The target was 50S ribosomal protein L30 from Nitrospiraceae.

Target sequence: MSSAKKNEVSCLVIKLKRSPIGSNKNIRLILKGLGLRRMQQVVQRPDTKQVQGLVDKVKHLVEVTHP

Starting nanobody, numbered sequentially along the chain: QVQLVESGGGLVQAGGSLRLSCAVSGRTLIPLTLGWFRQAPGKEREFVATILSYLDKILYADSVKGRFTISRDTAKNMVFLQMNSLKIEDTALYYCAVALDADIGAATRPSFYDYWGQGTQVTVSS

Modelled complex:
């Protein structure tokens, strides 16, 4: 059995895995808002509905991990 | 709210070895970049080594390649610096540092790092 505590802050680890070249302006703004500007960057952001919504719009360009 | 505590510094003869440890504590932060910097008297803080999580990359300053090895124990939230073949010019105050994000192009710069320890002194004698 498990007694997991649910009060810890959850985070998303977001890696830019595909080039944003050729993406429209909206996609580029979303990536900029997440702090992803170029390949070989990984950011850590809160696992909130706002961040999840942004990630969903760029999920073809990013890899998301729940650490 | 992240705290870093270095240990393992001391006096060692040239050619000797020393292992530095850094305990990383914090409630919910999982730093993605963990590194070591050093500062000799009268000089600026300089990059030594860093681990970039989720990028599977380790970077070393040219001056320490082949002699120093950075490693981590994720379960214990520890970062280590194994220093072999020590030289007098390795004498410095050694700092552990972490950053919340990872960026290969920025990880050698002190300004990229969000949290710093107080440092542990390494003195290499002839």
């Amino acid at each position: 059995m498990s007694s997991a505590k649910k009060n810890e802050v959850s985070c998303l680890v977001i890696k830019l895995k595909r080039s944003p070249i050729g993406s429209n302006k909206n996609i580029r703004l979303i990536l900029k808002g997440l702090g992803l500007r170029r390949m070989q960057q990984v950011v850590q952001r809160p696992d909130t509905k706002q961040v999840q919504g942004l990630v969903d719009k760029v999920k073809h360009l990013v890899e998301v991990t729940h650490p | 709210q992240v705290q870093l505590v270095e240990s393992g510094g001391g006096l060692v003869q040239a050619g000797g070895s020393l292992r530095l440890s850094c305990a990383v504590s914090g409630r919910t932060l999982i730093p993605l970049t963990l590194g070591w910097f050093r500062q000799a008297p009268g000089k600026e803080r300089e990059f030594v080594a860093t681990i970039l999580s989720y990028l599977d990359k380790i970077l070393y300053a040219d001056s320490v390649k082949g002699r120093f090895t950075i490693s981590r124990d994720t379960a214990k939230n520890m970062v280590f610096l194994q220093m072999n073949s020590l030289k007098i010019e390795d004498t410095a105050l050694y700092y552990c540092a972490v950053a919340l994000d990872a960026d290969i192009g920025a990880a050698t710069r002190p300004s990229f790092y969000d949290y710093w320890g107080q440092g542990t002194q390494v003195t290499v004698s002839s």

All structures and binding outcomes here were predicted by computer, and none was measured.

The first mutant, p.Asp101Glu in CDR3, was predicted to strengthen binding relative to the starting design. Asp101 had packed on target Val43, hydrogen bonded to the backbone of target Gln44 and formed a salt bridge with target Arg45. The longer Glu kept only the Val43 contact. Elsewhere, binder Leu32 gained packing on Val43, while binder Asp103 lost its hydrogen bond to target Gln41 and binder Ile104 came off target Gln40. These contacts, mostly losses, did not explain the gain. This mutant became the reference, the best design so far, on which later mutants were built and against which they were judged.

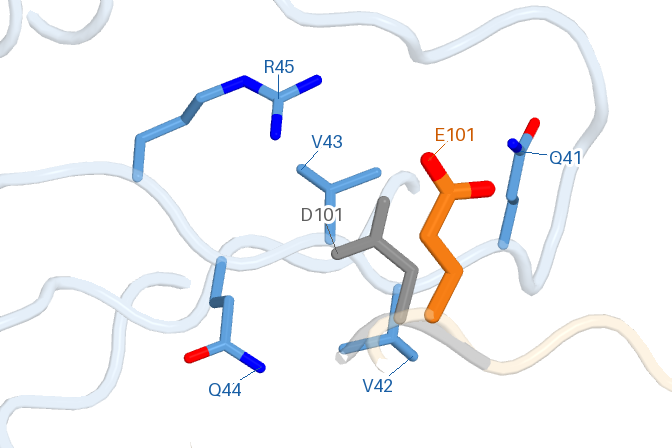
Close-up of p.Asp101Glu with target Gln41 to Arg45, showing the old side chain in gray, the new one in orange and target residues in blue. These views use one predicted model apiece and draw its polar contacts as dashes; the description keeps to bonds found in a majority of the models.

With p.Leu29Gly in CDR1, predicted affinity was about the same. Both Leu and Gly only grazed target Gln44, so the side chain probably contributed little. The reference kept Leu29.

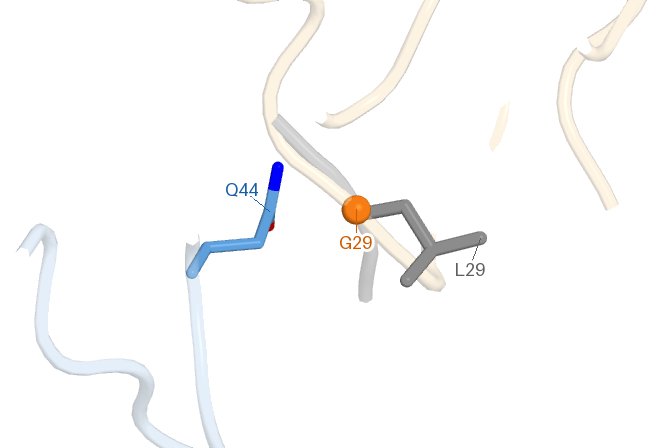
The p.Leu29Gly change with target Gln44.

The CDR1 change p.Leu32Trp was predicted to weaken binding sharply and was dropped. Leu32 had sat against target Val13, Val42 and Val43, a hydrophobic patch on the strands. The mutant could not be placed reliably on the target, perhaps because the broad, rigid indole did not fit there.

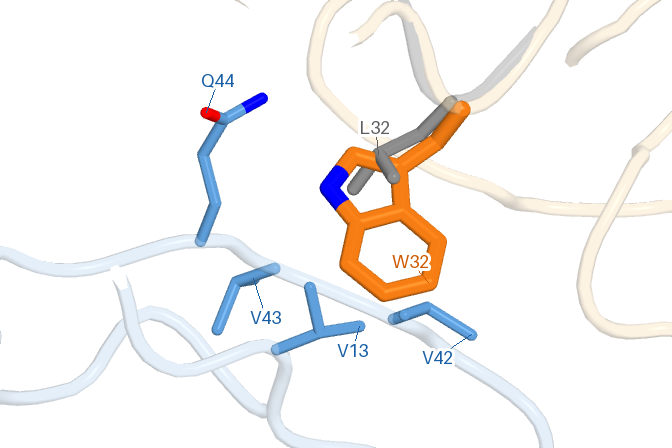
The p.Leu32Trp mutant overlaid on the reference pose, with target Val13, Val42, Val43 and Gln44.

At the same position, p.Leu32Met was expected to hurt, and Leu stayed. Met still covered the valines and also reached target Gln44, as did the side chain of binder Ile30, but binder Tyr54 lost its packing on target Thr65. Compact, branched Leu may have matched the patch better than a longer, flexible chain.

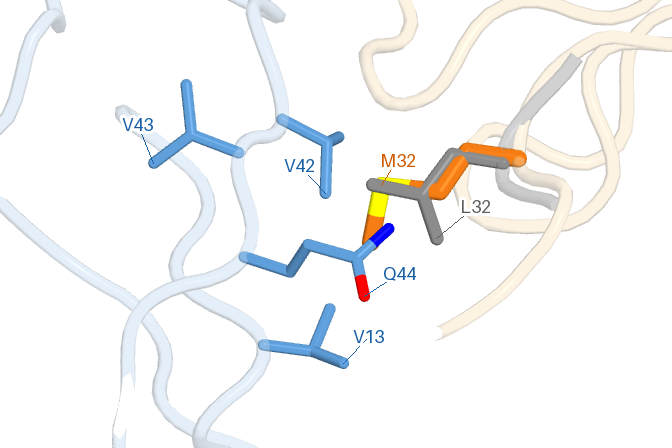
The p.Leu32Met change with target Val13, Val42, Val43 and Gln44.

For p.Ile30Gln + p.Leu32Tyr, predicted affinity was far lower, and neither change was kept. In the reference, Ile30 of CDR1 packed on target Pro67 and hydrogen bonded through its backbone to target Gln44. The mutant gave no dependable complex. Either a polar residue at 30 or a ring against the target's valines could have been responsible.

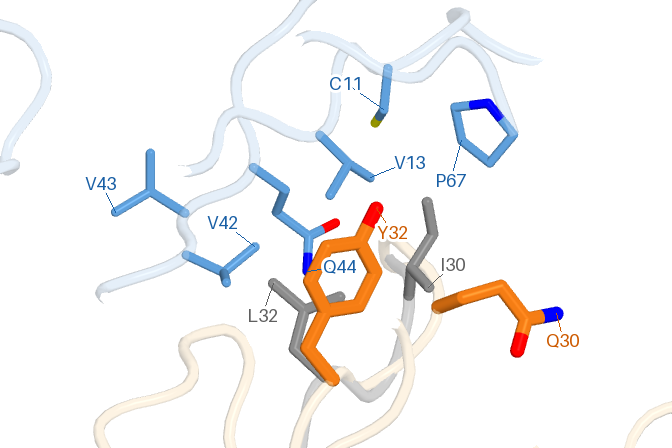
The p.Ile30Gln + p.Leu32Tyr mutant overlaid on the reference pose, with target Cys11, Val13, Val42 to Gln44 and Pro67.

In CDR3, p.Ala102Leu was predicted to diminish binding greatly and was discarded. Ala102 had packed on target Val42 and shared a backbone-to-backbone hydrogen bond with it. The mutant's position on the target was uncertain. Such a bond holds the main chains close together, which probably left too little room for Leu.

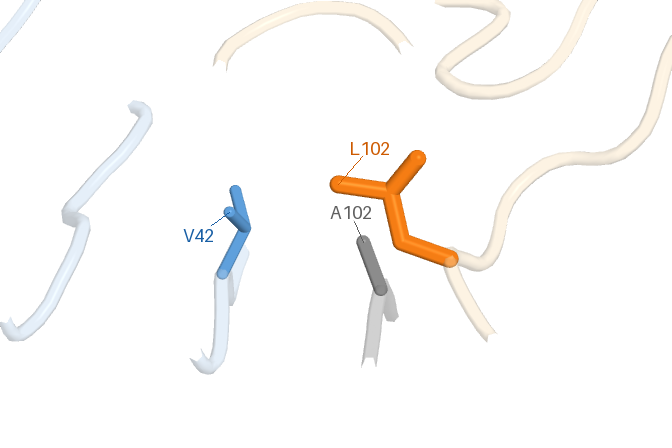
The p.Ala102Leu change with target Val42.

The neighboring change p.Asp103Leu was expected to help. Asp103 had formed a salt bridge with target Arg38 and packed on target Gln41. Leu gave up the charge pair and packed on both residues, while binder Glu101 gained a hydrogen bond to Gln41. Arg and Gln have nonpolar stretches beneath their polar tips, and covering these may have been worth more than a salt bridge competing with water. This mutant became the reference.

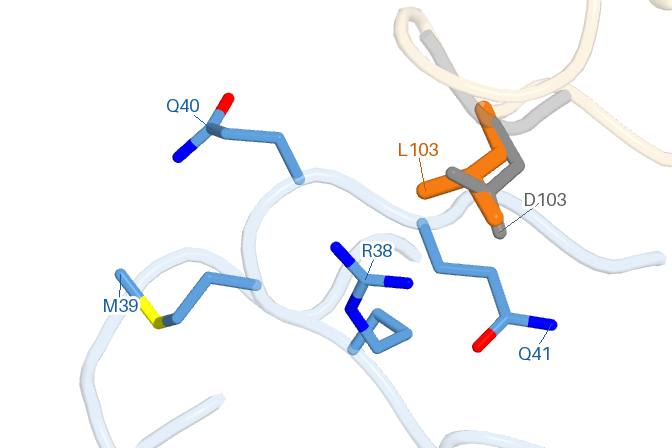
The p.Asp103Leu change with target Arg38 to Gln41.

Predicted binding was essentially unchanged by p.Thr28Ser + p.Ile30Val in CDR1. Thr28 had brushed target Val9, Cys11 and Gln44, whereas Ser made no lasting contact. Val30 kept the backbone bond to Gln44 and the packing on target Pro67, and added packing on Cys11. A smaller branched hydrophobe thus seemed acceptable at 30, at least alongside Ser28. The reference stayed as it was.

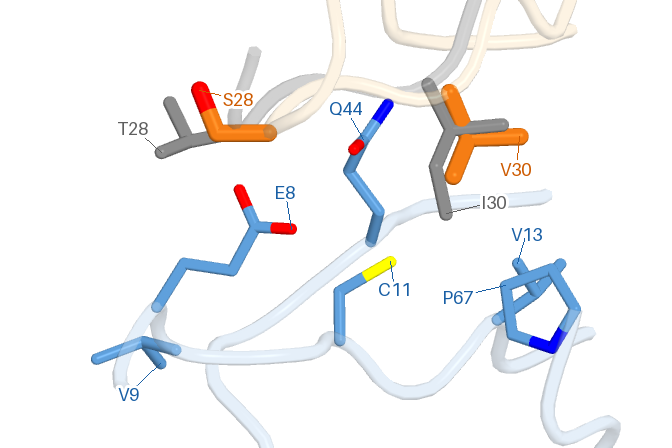
The p.Thr28Ser + p.Ile30Val changes with target Glu8, Val9, Cys11, Val13, Gln44 and Pro67.

The pair p.Leu29Met + p.Leu32Phe was expected to hurt badly and was not carried forward. No trustworthy binding arrangement emerged. Leu29 had hardly met the target and could be swapped for Gly, so the likelier cause was the ring that replaced Leu32 on the target's valines, although Phe was not tested alone.

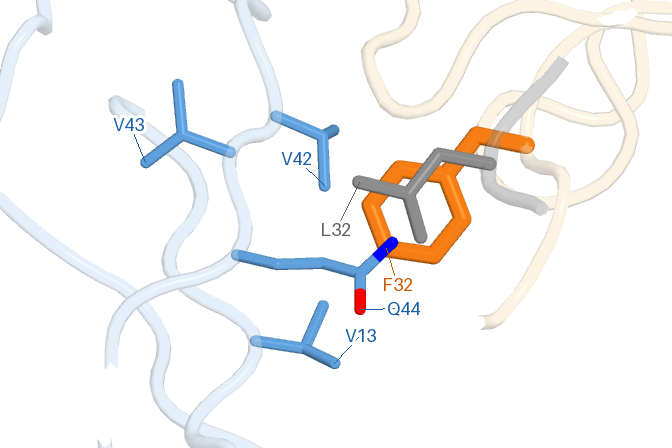
The p.Leu32Phe change with target Val13, Val42, Val43 and Gln44.

Combining p.Leu32Tyr + p.Glu101Phe gave a much lower predicted affinity, and both were dropped. Leu32 and Glu101 had each packed on target Val43, and Glu101 had hydrogen bonded to target Gln41. The mutant could not be positioned with confidence. The rings may have crowded Val43, and Phe had no polar group for Gln41, but the effects could not be separated.

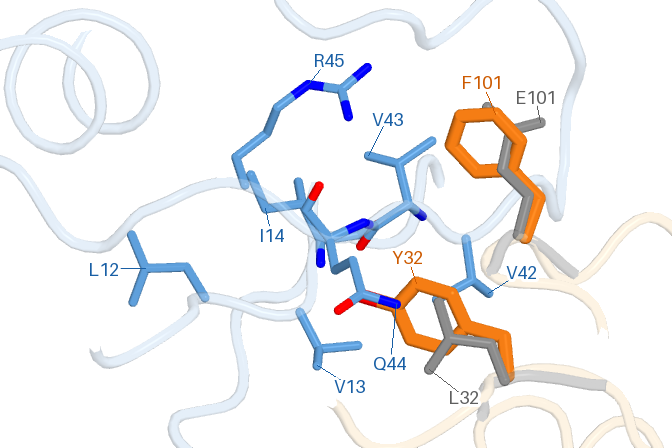
The p.Leu32Tyr + p.Glu101Phe mutant overlaid on the reference pose, with target Leu12 to Ile14 and Val42 to Arg45.

Mutant p.Ile30Ser + p.Leu103Asp was predicted to weaken binding greatly and was set aside. Ser30 kept the backbone bond to target Gln44 but lost target Pro67. Asp103 packed on target Gln41 without regaining its salt bridge to target Arg38. Binder Leu32 shifted from target Val13 toward Gln44, binder Leu29 settled on target Cys11 and Gln44, and binder Glu101 lost its bond to Gln41. Reduced nonpolar packing at both changed sites was a plausible cause.

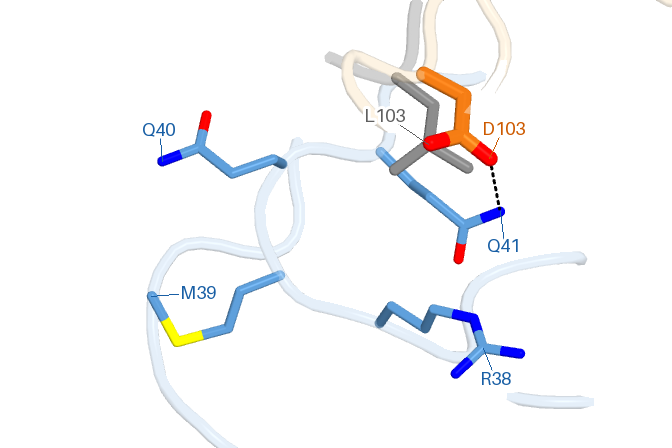
The p.Leu103Asp change with target Arg38 to Gln41.

With p.Tyr54His + p.Glu101Asp, predicted affinity was far lower, and the reference was retained. Tyr54 in CDR2 had spanned target Val13, Val42 and Thr65, and Glu101 had reached target Gln41 and Val43. The mutant had no reliable placement. His offered a smaller, more polar ring, and Asp reversed an earlier favorable change, so both may have contributed.

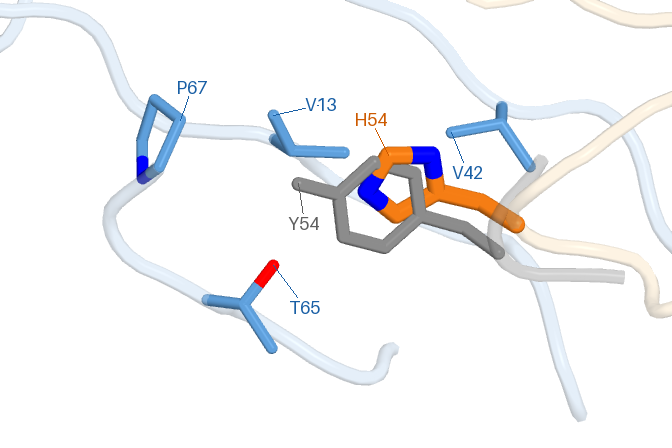
The p.Tyr54His change with target Val13, Val42, Thr65 and Pro67.

Also in CDR2, p.Leu55Ser was predicted to diminish binding severely and was not kept. Leu55 had rested on target Lys15, Gln40 and Val42, and without it the complex could not be modelled convincingly. Small, polar Ser presumably could not cover the valine and the aliphatic parts of its neighbors.

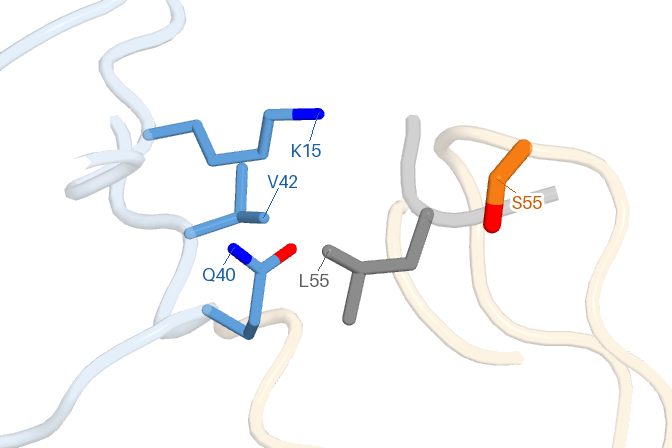
The p.Leu55Ser mutant overlaid on the reference pose, with target Lys15, Gln40 and Val42.

The change p.Glu101His was expected to hurt, so Glu remained. His lost both the hydrogen bond to target Gln41 and the packing on target Val43, and only skimmed target Val42. Glu's flexible chain and polar tip apparently served both partners in a way the ring could not.

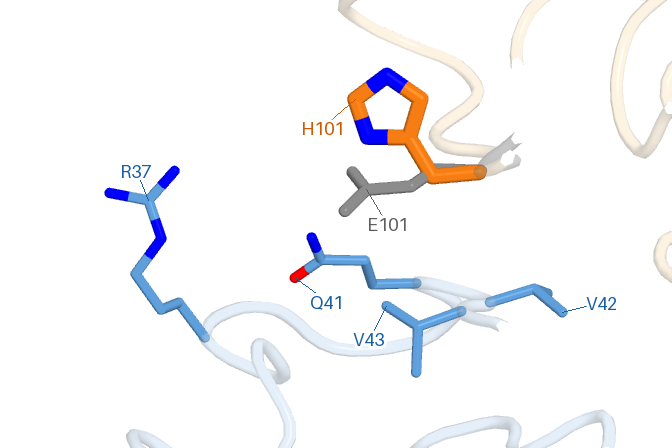
The p.Glu101His change with target Arg37 and Gln41 to Val43.

Together, p.Leu29Pro + p.Leu103Tyr were predicted to boost binding. Pro29, like Leu, lay only lightly against target Gln44, and Tyr103 packed on target Arg38 and Gln41 as Leu had. The unchanged partners left the gain unexplained. Tyr may have offered Arg38 a broader face, or Pro may have stiffened CDR1, but neither change was made alone. The pair entered the reference.

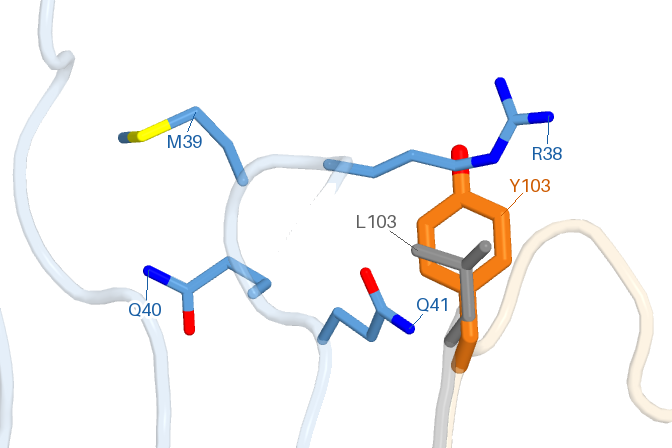
The p.Leu103Tyr change with target Arg38 to Gln41.

For p.Tyr54Met, predicted affinity was lower, and Tyr was kept. Met held on to target Val13 and Val42 but no longer reached target Thr65, suggesting that this site benefited from the breadth of the Tyr ring.

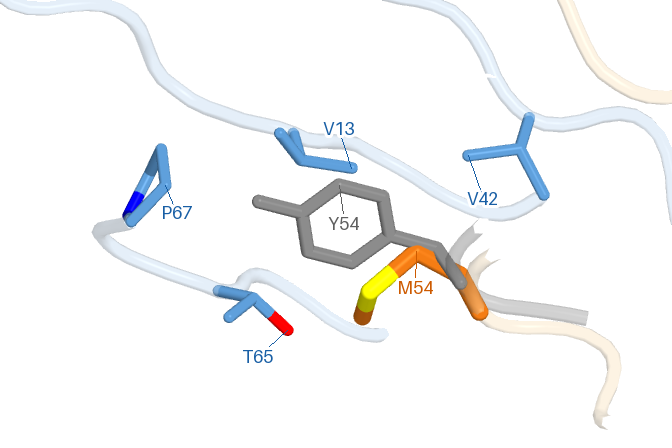
The p.Tyr54Met change with target Val13, Val42, Thr65 and Pro67.

The change p.Tyr103His was predicted to weaken binding and was not adopted. His still packed on target Arg38 and Gln41, and added a hydrogen bond to the backbone of target Met39. As in the comparison of Asp with Leu, nonpolar surface seemed to matter more here than an extra polar interaction.

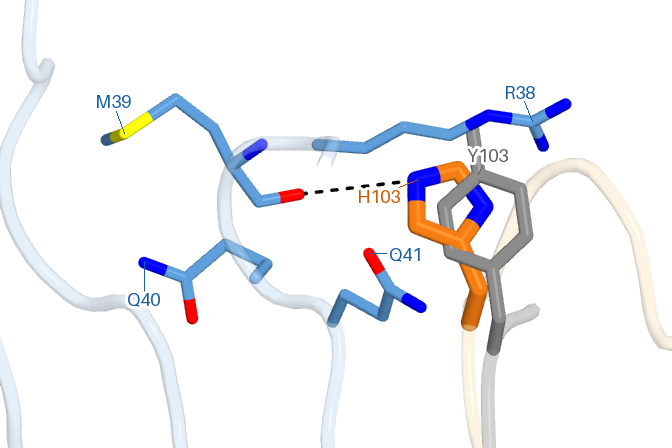
The p.Tyr103His change with target Arg38 to Gln41.

The best design overall carried p.Leu29Pro + p.Asp101Glu + p.Asp103Tyr relative to the start. Its predicted affinity was much higher, and its interface was modelled with confidence.

Final sequence: QVQLVESGGGLVQAGGSLRLSCAVSGRTPIPLTLGWFRQAPGKEREFVATILSYLDKILYADSVKGRFTISRDTAKNMVFLQMNSLKIEDTALYYCAVALEAYIGAATRPSFYDYWGQGTQVTVSS

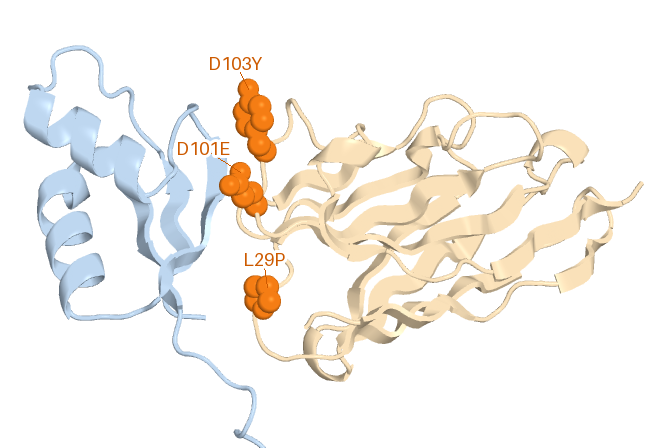
The whole final complex, with the target in pale blue, the binder in pale orange and side chains that differ from the start as orange spheres.

The predictions favored a close hydrophobic fit around target Val42. On the binder, this meant Leu32 on target Val13, Val42 and Val43, a broad Tyr54 extending to target Thr65, and Leu55 on target Lys15, Gln40 and Val42. Position 102 suited a small Ala whose backbone paired with Val42. The backbones of binder residues 30 and 100 bonded to target Gln44, and Ile or Val at 30 covered target Cys11 and Pro67. Glu was preferred at 101, between target Gln41 and Val43. At 103, a large, mostly nonpolar side chain, Leu or Tyr, suited target Arg38 and Gln41. Binder positions 28 and 29 appeared more tolerant.

The predictions disfavored Met or aromatic rings at 32, Leu at 102, Ser at 55, Met at 54, His at 101, and Asp or His at 103. Polar residues at 30 and His at 54 also fared poorly, though they were seen only alongside other changes. Salt bridges to target Arg38 and Arg45 were both lost as predicted binding improved, so neither appeared necessary.